Design review of a nanobody against the RsbW kinase of Paracoccus

The starting design was a nanobody (VHH) modelled against the Paracoccus serine/threonine-protein kinase RsbW, lying across a helical face and an adjoining loop. All structures and binding effects described here came from computation, with no experimental measurement.

Target sequence: MSRTEFTIRATLEEVDGLSRSLADLARPCLPAEKLVGLEIAVAEALNNVVLHGYKGREGTISAALVIRDAAVTVEIRDRGQRVPEGALAAARSLDDLDPLVESGRGLGLIAGLSDRLDYDSGPDGNRLTLEFDRQDAAA

Starting nanobody: DVQLVESGGGLVQPGGSLRLSCAASESIANVAFMAWYRQGPGEQRELVAVIDSDGTPYYADSVKGRFTISRDNAKNMVYLLMSNLRPEDTAVYYCNRNNKGPWGQGTQVTVSS

Modelled complex:
Amino acid sequence: MSRTEFTIRATLEEVDGLSRSLADLARPCLPAEKLVGLEIAVAEALNNVVLHGYKGREGTISAALVIRDAAVTVEIRDRGQRVPEGALAAARSLDDLDPLVESGRGLGLIAGLSDRLDYDSGPDGNRLTLEFDRQDAAA
Amino acid sequence: DVQLVESGGGLVQPGGSLRLSCAASESIANVAFMAWYRQGPGEQRELVAVIDSDGTPYYADSVKGRFTISRDNAKNMVYLLMSNLRPEDTAVYYCNRNNKGPWGQGTQVTVSS
Repeated sequence: MSRTEFTIRATLEEVDGLSRSLADLARPCLPAEKLVGLEIAVAEALNNVVLHGYKGREGTISAALVIRDAAVTVEIRDRGQRVPEGALAAARSLDDLDPLVESGRGLGLIAGLSDRLDYDSGPDGNRLTLEFDRQDAAA
Repeated sequence: DVQLVESGGGLVQPGGSLRLSCAASESIANVAFMAWYRQGPGEQRELVAVIDSDGTPYYADSVKGRFTISRDNAKNMVYLLMSNLRPEDTAVYYCNRNNKGPWGQGTQVTVSS
């Protein structure tokens, strides 16, 4: 198991750099299908923290890439406004979206491109966890 | 189960263009995303392009600037317009919804000089 951690300011410029760093670390560990999905899902998740969590206010984002035998995990932490519970429920189900309920922010995309999504919000802030299975690690 | 049928593949010269179509058996208006994948001979399946429910497209670096994904919710269609095709784009192309099975038979694209 390996763990690499980053802390950045919550700006679109810095999240772009972080997205690339996380993808580069994951590249040798994932099949091509999973890597492109990770790149898109992580970029969208980080953008959501800046645009919706902090809404242009100053803040920090902490991220970790964890490589295990069976999976690659991306953890994203912030102290901004949490993701609304209705949007999380819609994203987790991956059932067709209700047109009367705005899920927004690409949460369905993030959930669908990862193998598992977990979200926790509490006094220490918010944590989003995305997990991607390693096919070559199963051998 | 939603059935997806890919079509529009064929043989094309390098630099040429093709438009692939994906017909869905049920409404795609509320689907979180639709995607195109491709698989070359002896290769792993690769994600090529994604279009989310509000129409925002995303592309793999290998096709960015050359391919355009689009959707027509009224017709339950997803398209992949491929321009400036290269031999390495040769593959069977598949569409998929929400990255879930089942997969269709795909449509063959062959780029040959």

Residues are numbered sequentially along each chain, without an antibody numbering scheme. In the nanobody's CDR1, F33 rested on the target's helical L109, G112 and L113, with A32 against G108. Y58 in CDR2 covered the target's I40 and L109 and hydrogen-bonded to its E44. N30 in CDR1 formed a main-chain hydrogen bond with L97 in the target's loop, while N98 and N99 in CDR3 bonded to the backbone of the target's L94 and G112, respectively. The framework also took part, with Y37 against the target's E33, Q44 against P31, and L47 and A60 against V36. Every mutation below was in the nanobody, and each candidate was built on and compared with the running best, initially this design.

The first candidate, V50T in CDR2, was predicted to bind far more weakly. V50 had only grazed the target's I40 and L109, yet with threonine the nanobody could not be placed reliably. The two side chains are similar in shape, so a hydroxyl may have been poorly tolerated beside these hydrophobic residues.

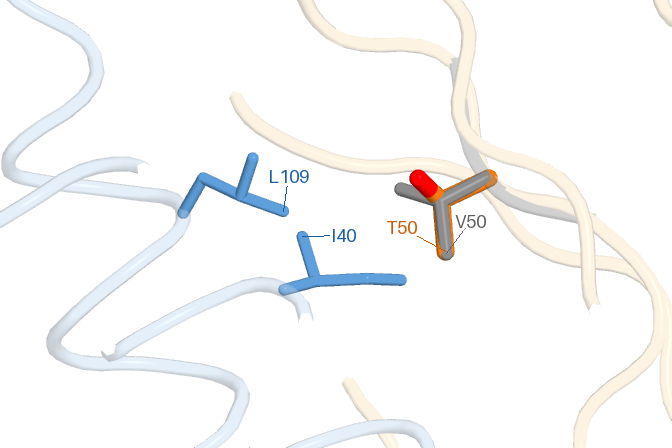
V50T near the target's I40 and L109, with the variant laid onto the earlier design's pose; close-ups show the old side chain in gray, the new one in orange and target residues in blue. Here and below, any dashes link polar atoms that lie close in one sampled model; the description keeps to bonds found in a majority of the models.

F33I together with V50P ranked much lower. The pair altered both the contact with the target's L109, G112 and L113 and the light touch on I40, and no dependable binding mode emerged. Proline can disrupt a beta strand, but this candidate alone could not separate the two effects.

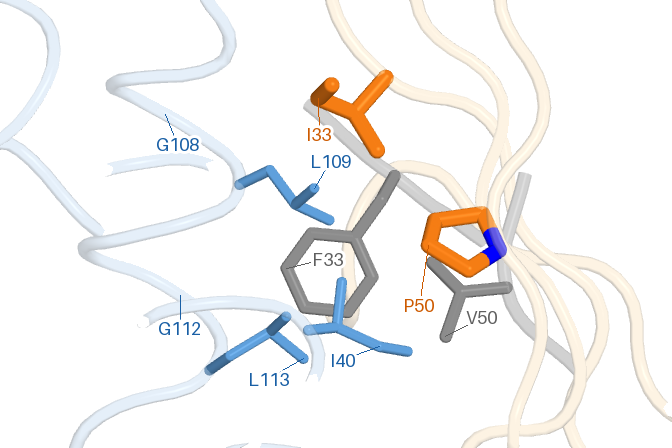
F33I and V50P with the target's I40, G108, L109, G112 and L113.

N30Q was predicted to impair binding. Glutamine kept the main-chain hydrogen bond to the target's L97, so the contacts did not explain the loss.

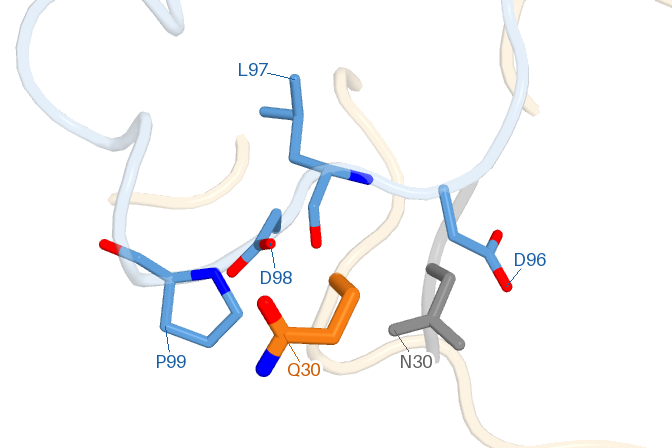
N30Q beside the target's D96, L97, D98 and P99.

With A32D, the design was expected to be a weaker binder. Aspartate still met the target's G108, reached L94 and hydrogen-bonded to the backbone of S103. However, the nanobody's N30, N98 and N99 lost their bonds to the target's backbone. The larger, charged side chain may have shifted the fit enough to cost more than it gained.

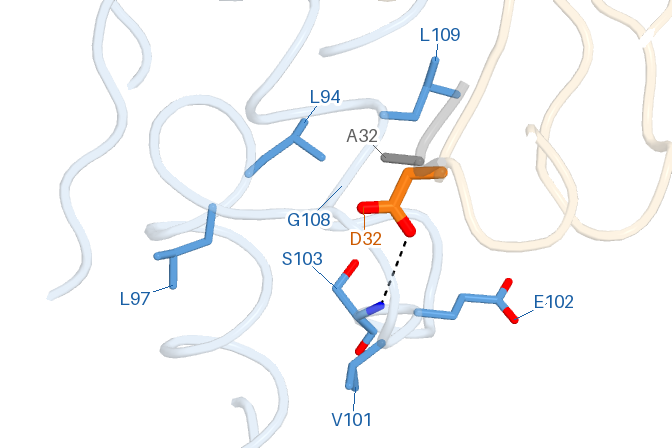
A32D among the target's L94, L97, S103 and G108.

Combining F33T and Y58D was predicted to destabilize the complex severely. Aromatic rings that had covered the target's L109 and its neighbours gave way to short polar side chains, and the model found no convincing arrangement. Lost hydrophobic cover was a plausible cause, though neither mutation could be singled out.

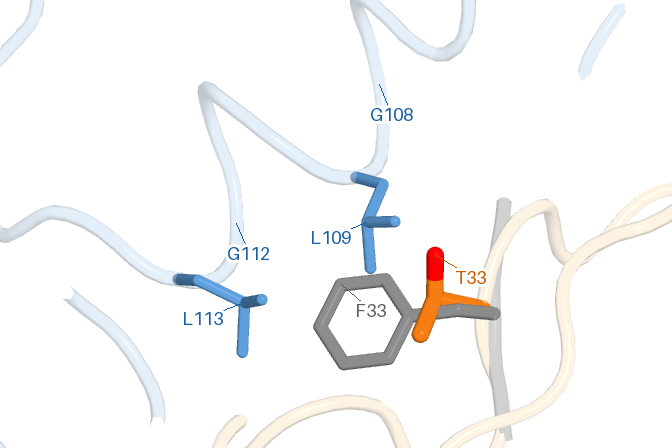
F33T near the target's L109, G112 and L113, with the variant laid onto the earlier design's pose.

Y58V ranked far lower. Tyrosine had spanned the target's I40, E44 and L109, whereas the valine variant had no trustworthy placement. Hydrophobicity alone was apparently not enough here, as valine has neither tyrosine's reach nor a hydrogen-bond donor for E44.

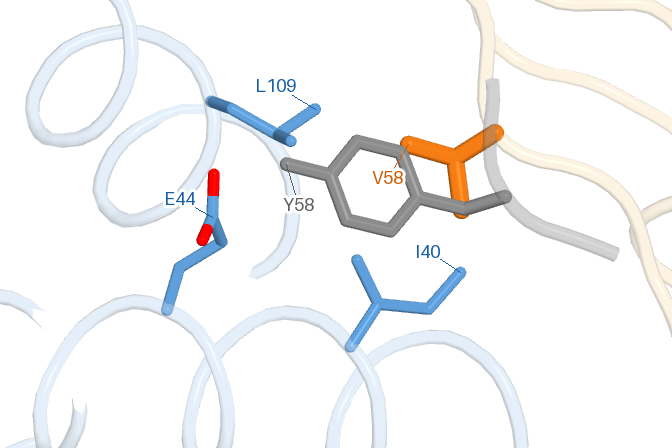
Y58V with the target's I40, E44 and L109.

K100W, in CDR3, was predicted to impair binding greatly. The lysine had only brushed the target's S93 and L94, and with tryptophan the position of the nanobody became uncertain. The bulky ring may have disturbed CDR3, but such slight original contacts offered little explanation.

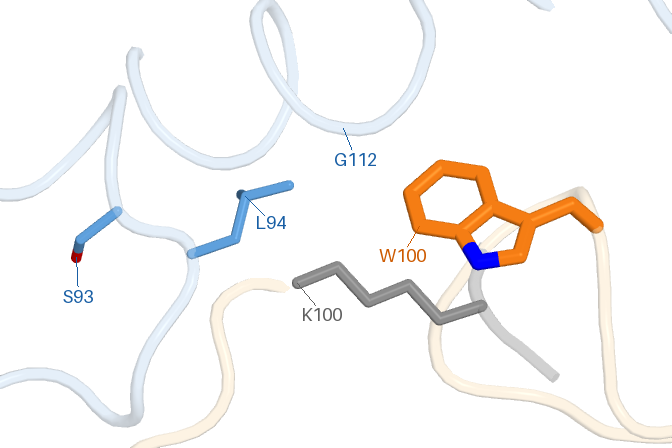
K100W near the target's S93, L94 and G112, with the variant laid onto the earlier design's pose.

F33I on its own was predicted to bind more tightly. Isoleucine met the same target residues as phenylalanine, L109, G112 and L113, and the framework's E46 gained a contact with the target's A32. A compact, branched side chain may have fitted more closely against the helix, where glycine leaves the backbone exposed. The result also pointed to proline as the likely liability in the earlier F33I and V50P pair. This candidate became the running best.

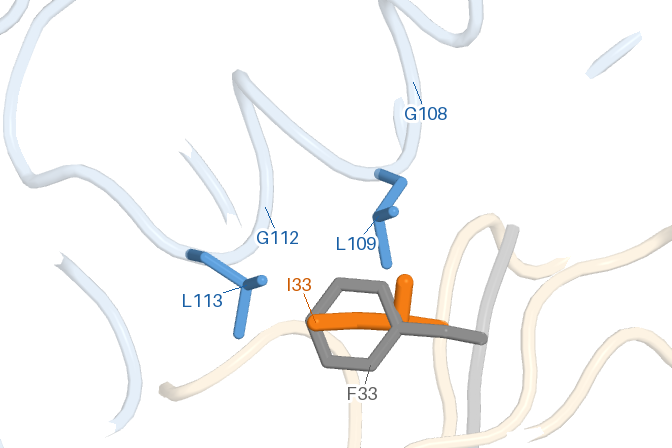
F33I against the target's G108, L109, G112 and L113.

Adding Y58R and N98Y gave a design that ranked much lower. In the running best, Y58 lay against the target's I40 and L109, and arginine kept those contacts while forming a salt bridge with E44. N98 had hydrogen-bonded to the target's D95 and the backbone of L94, but tyrosine moved over to G112 and L113, bonding to the latter's backbone. The nanobody's N30 and A32 also lost their main-chain bonds to the target's L97 and L94. The new helix contacts seemed a poor exchange for that hold on the loop.

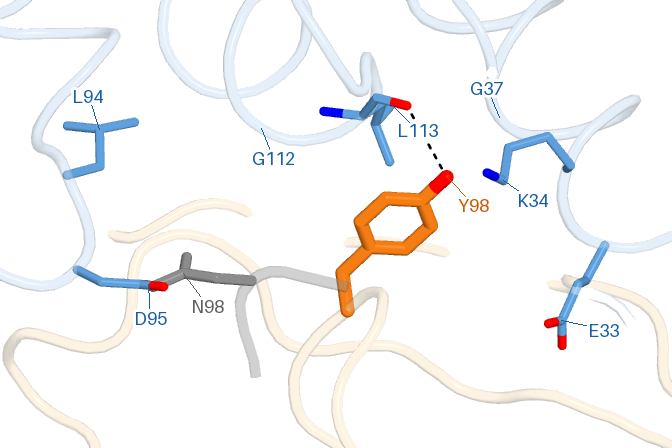
N98Y with the target's L94, D95, G112 and L113.

Y58R alone was predicted to bind more weakly. Arginine again paired with the target's E44 and touched I40 and L109, and the nanobody's D52 gained a contact with L109. Yet the same CDR1 bonds to the loop disappeared, along with N30's contact with the target's D96. The salt bridge may have favored a position that pulled CDR1 off the loop. Since this loss was smaller than the previous one, N98Y had probably added a cost of its own.

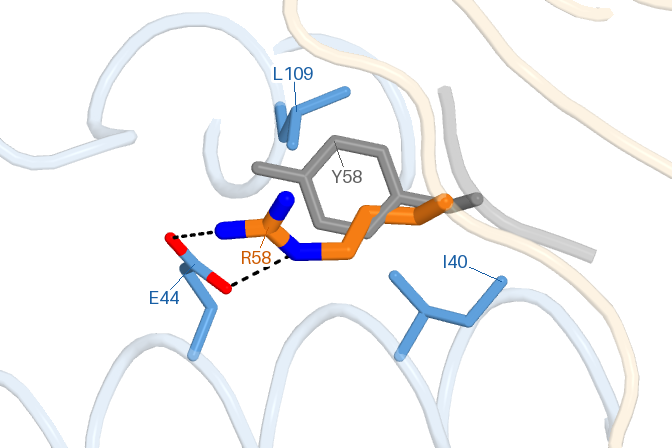
Y58R with the target's I40, E44 and L109.

S53R paired with Y58R was expected to be a far weaker binder. S53 in CDR2 had just reached the target's L97, and arginine only skimmed D96, L97 and P99, forming no salt bridge with the acidic loop. R58 paired with the target's E44, D52 met L109 and N98 bonded to the backbone of G112, but CDR1 again lost its loop bonds. Comparison with Y58R alone suggested that a long, charged side chain at 53 was a further burden.

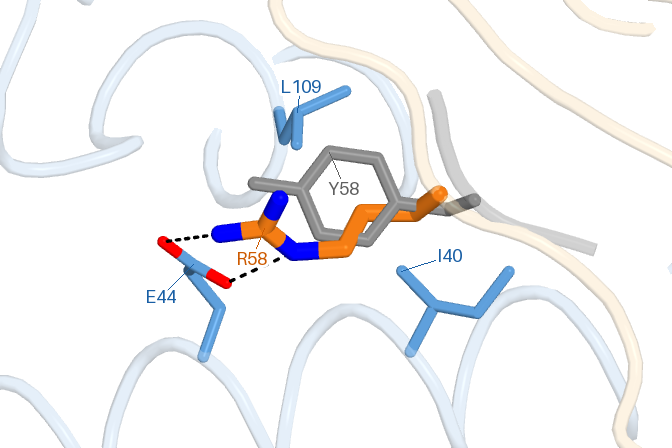
Y58R, made together with S53R, beside the target's I40, E44 and L109.

N98G was predicted to destabilize the complex substantially. Glycine gave up the hydrogen bonds to the target's L94 and D95, leaving only a faint contact with G112, and the CDR1 bonds to the loop went too. Together with N98Y, this suggested that asparagine's short amide helped hold the loop where CDR1 could engage it.

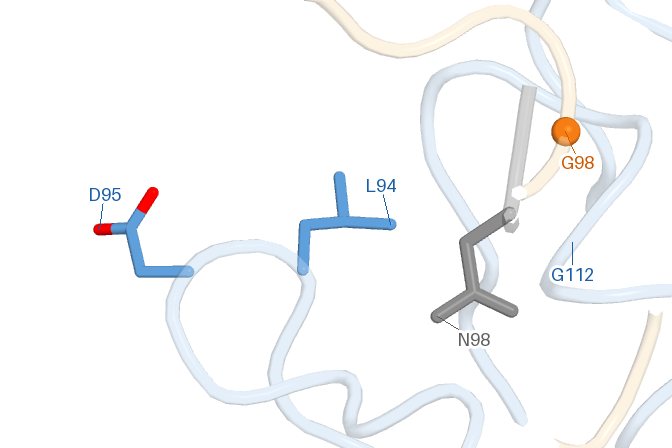
N98G near the target's L94, D95 and G112.

Y58D ranked far below the running best. Tyrosine's cover of the target's I40 and L109 was removed, and no reliable complex was obtained. Like valine, aspartate is short, and it would also bring a negative charge toward the target's E44. This mutation might by itself have accounted for the earlier result with F33T.

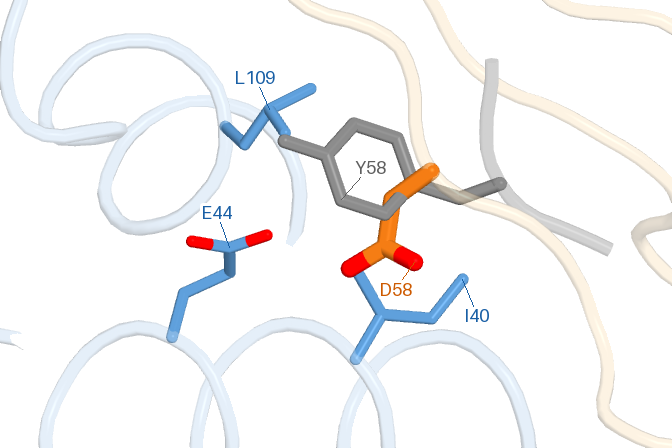
Y58D with the target's I40, E44 and L109.

D52T was predicted to bind much more weakly. D52 had no consistent contact with the target in the running best, yet the threonine variant could not be docked with confidence. The contacts gave no reason, although the aspartate may have supported the shape of CDR2.

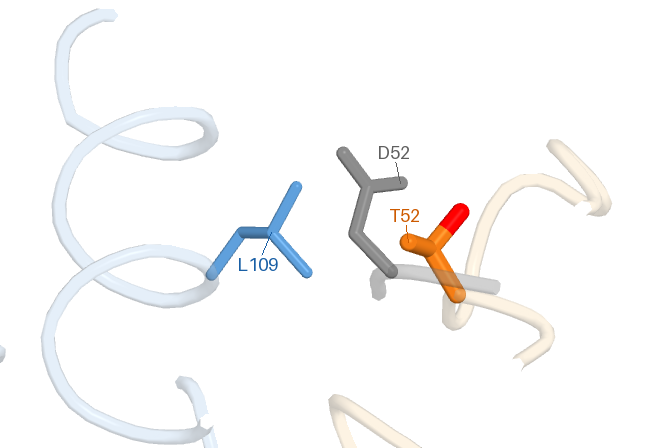
D52T near the target's L109.

I33Y was predicted to impair binding heavily. Isoleucine's fit against the target's L109, G112 and L113 gave way to an unresolved binding mode. Phenylalanine had been tolerated here, so tyrosine's hydroxyl, with its added length and polarity, was the likelier problem than the ring alone.

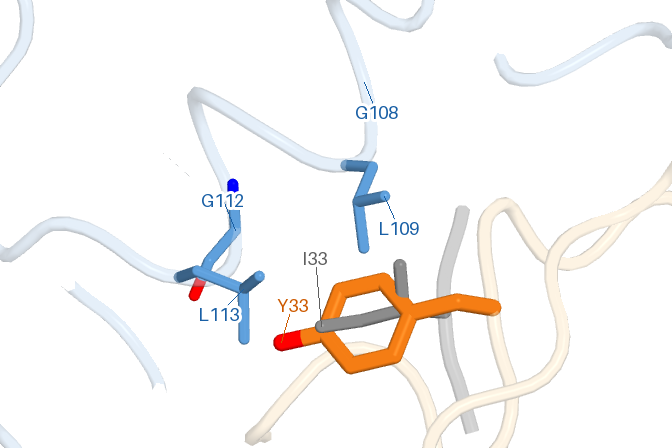
I33Y with the target's G108, L109, G112 and L113.

D54V, in CDR2, was predicted to stabilize the complex. Aspartate had made only glancing contact with the target's S103, while valine settled against P99. The nanobody's A32 lost its contact with the target's L97, and E46 its contact with the target's A32. The gain plausibly came from offering proline a nonpolar partner and removing a negative charge near a loop rich in acidic residues. The running best now carried F33I and D54V.

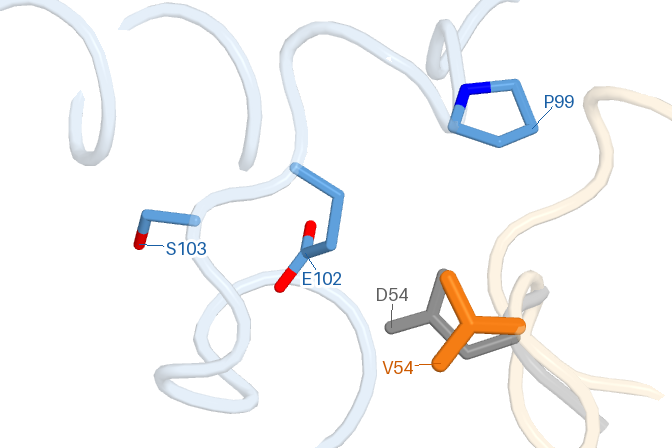
D54V with the target's P99, E102 and S103.

S53I combined with Y58R ranked higher. Serine had lightly touched the target's L97, P99 and E102, whereas isoleucine nestled against L97 and P99. R58 gave up tyrosine's contact with the target's L109 but kept I40 and formed the E44 salt bridge, and the nanobody's V50 now pressed against L109. N30 gained hydrogen bonds to the backbone of the target's D96 and L97, although its nonpolar contact with L97 and that of A32 with G108 were lost.

Unlike in the earlier R58 candidates, CDR1 stayed bonded to the loop. Hydrophobic residues at 53 and 54 may have secured the loop enough for the salt bridge to be useful, but S53I was never tried alone, so the credit belonged to the pair. Both mutations entered the running best.

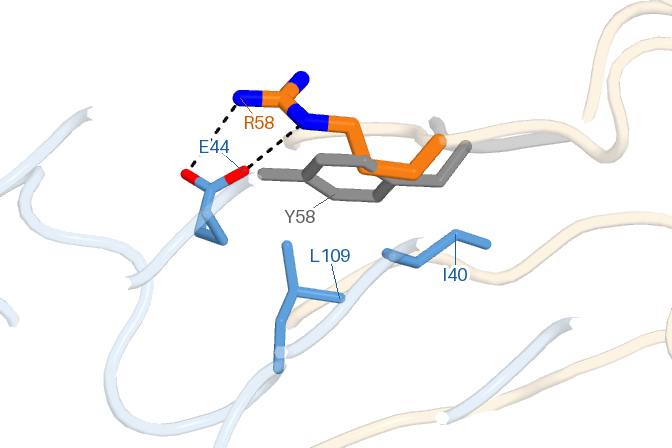
Y58R, made together with S53I, beside the target's I40, E44 and L109.

With I53F, the design was expected to be a much weaker binder. Phenylalanine kept the contacts with the target's L97 and P99 and reached E102, but N30 lost its main-chain bonds to D96 and L97. The larger ring may have wedged the loop away from CDR1.

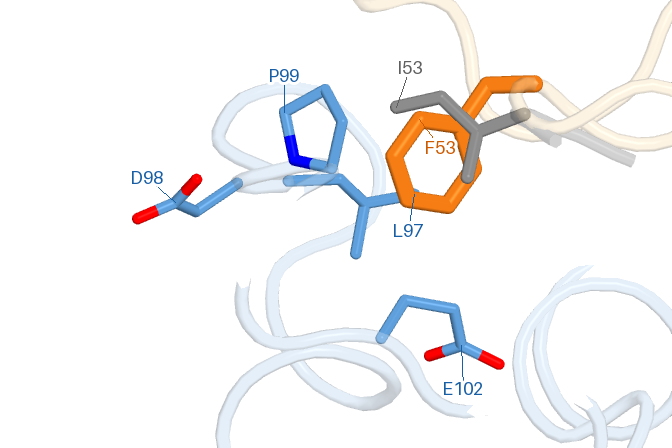
I53F with the target's L97, D98, P99 and E102.

The best design overall carried F33I, S53I, D54V and Y58R. It ranked far higher than the start, and its interface was predicted with confidence.

Final nanobody: DVQLVESGGGLVQPGGSLRLSCAASESIANVAIMAWYRQGPGEQRELVAVIDIVGTPRYADSVKGRFTISRDNAKNMVYLLMSNLRPEDTAVYYCNRNNKGPWGQGTQVTVSS

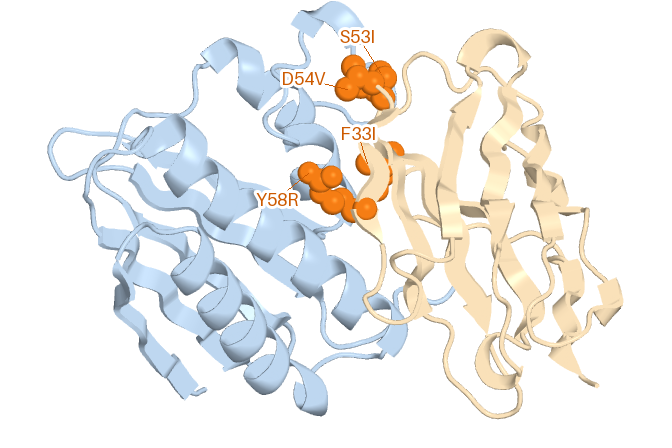
The whole final complex, with the target in pale blue, the nanobody in pale orange and side chains that differ from the start as orange spheres.

For the target's helical patch, the predictions favored compact hydrophobic side chains: isoleucine at nanobody position 33 against L109, G112 and L113, and valine at 50 against I40, L109 and L113. Position 58 appeared to need a long side chain able to cover the target's I40 and donate a hydrogen bond to E44. Tyrosine served, and arginine was favored only alongside I53 and V54. The final framework added support, with L47 and A60 against the target's V36 and R45 forming a salt bridge with E33.

At the target's loop, the predictions favored moderately sized nonpolar residues at nanobody positions 53 and 54, near the target's L97, P99 and E102. They also favored keeping the nanobody's N30 and A32 for main-chain bonds and N98 for its bonds to L94 and D95, with R97 also pairing with D95 in the final model. Every candidate that lost N30's main-chain bond to L97 ranked lower, whatever it gained elsewhere.

The predictions argued against tyrosine at 33, threonine or proline at 50, phenylalanine or arginine at 53, short side chains at 58, aspartate at 32 and tryptophan at 100. Like charges remained close in the final model, with the nanobody's D52 near the target's E102 and D61 near E39. Position 61 was untested, but the predictions favored keeping D52 over threonine, so an awkward-looking charge should not be assumed dispensable.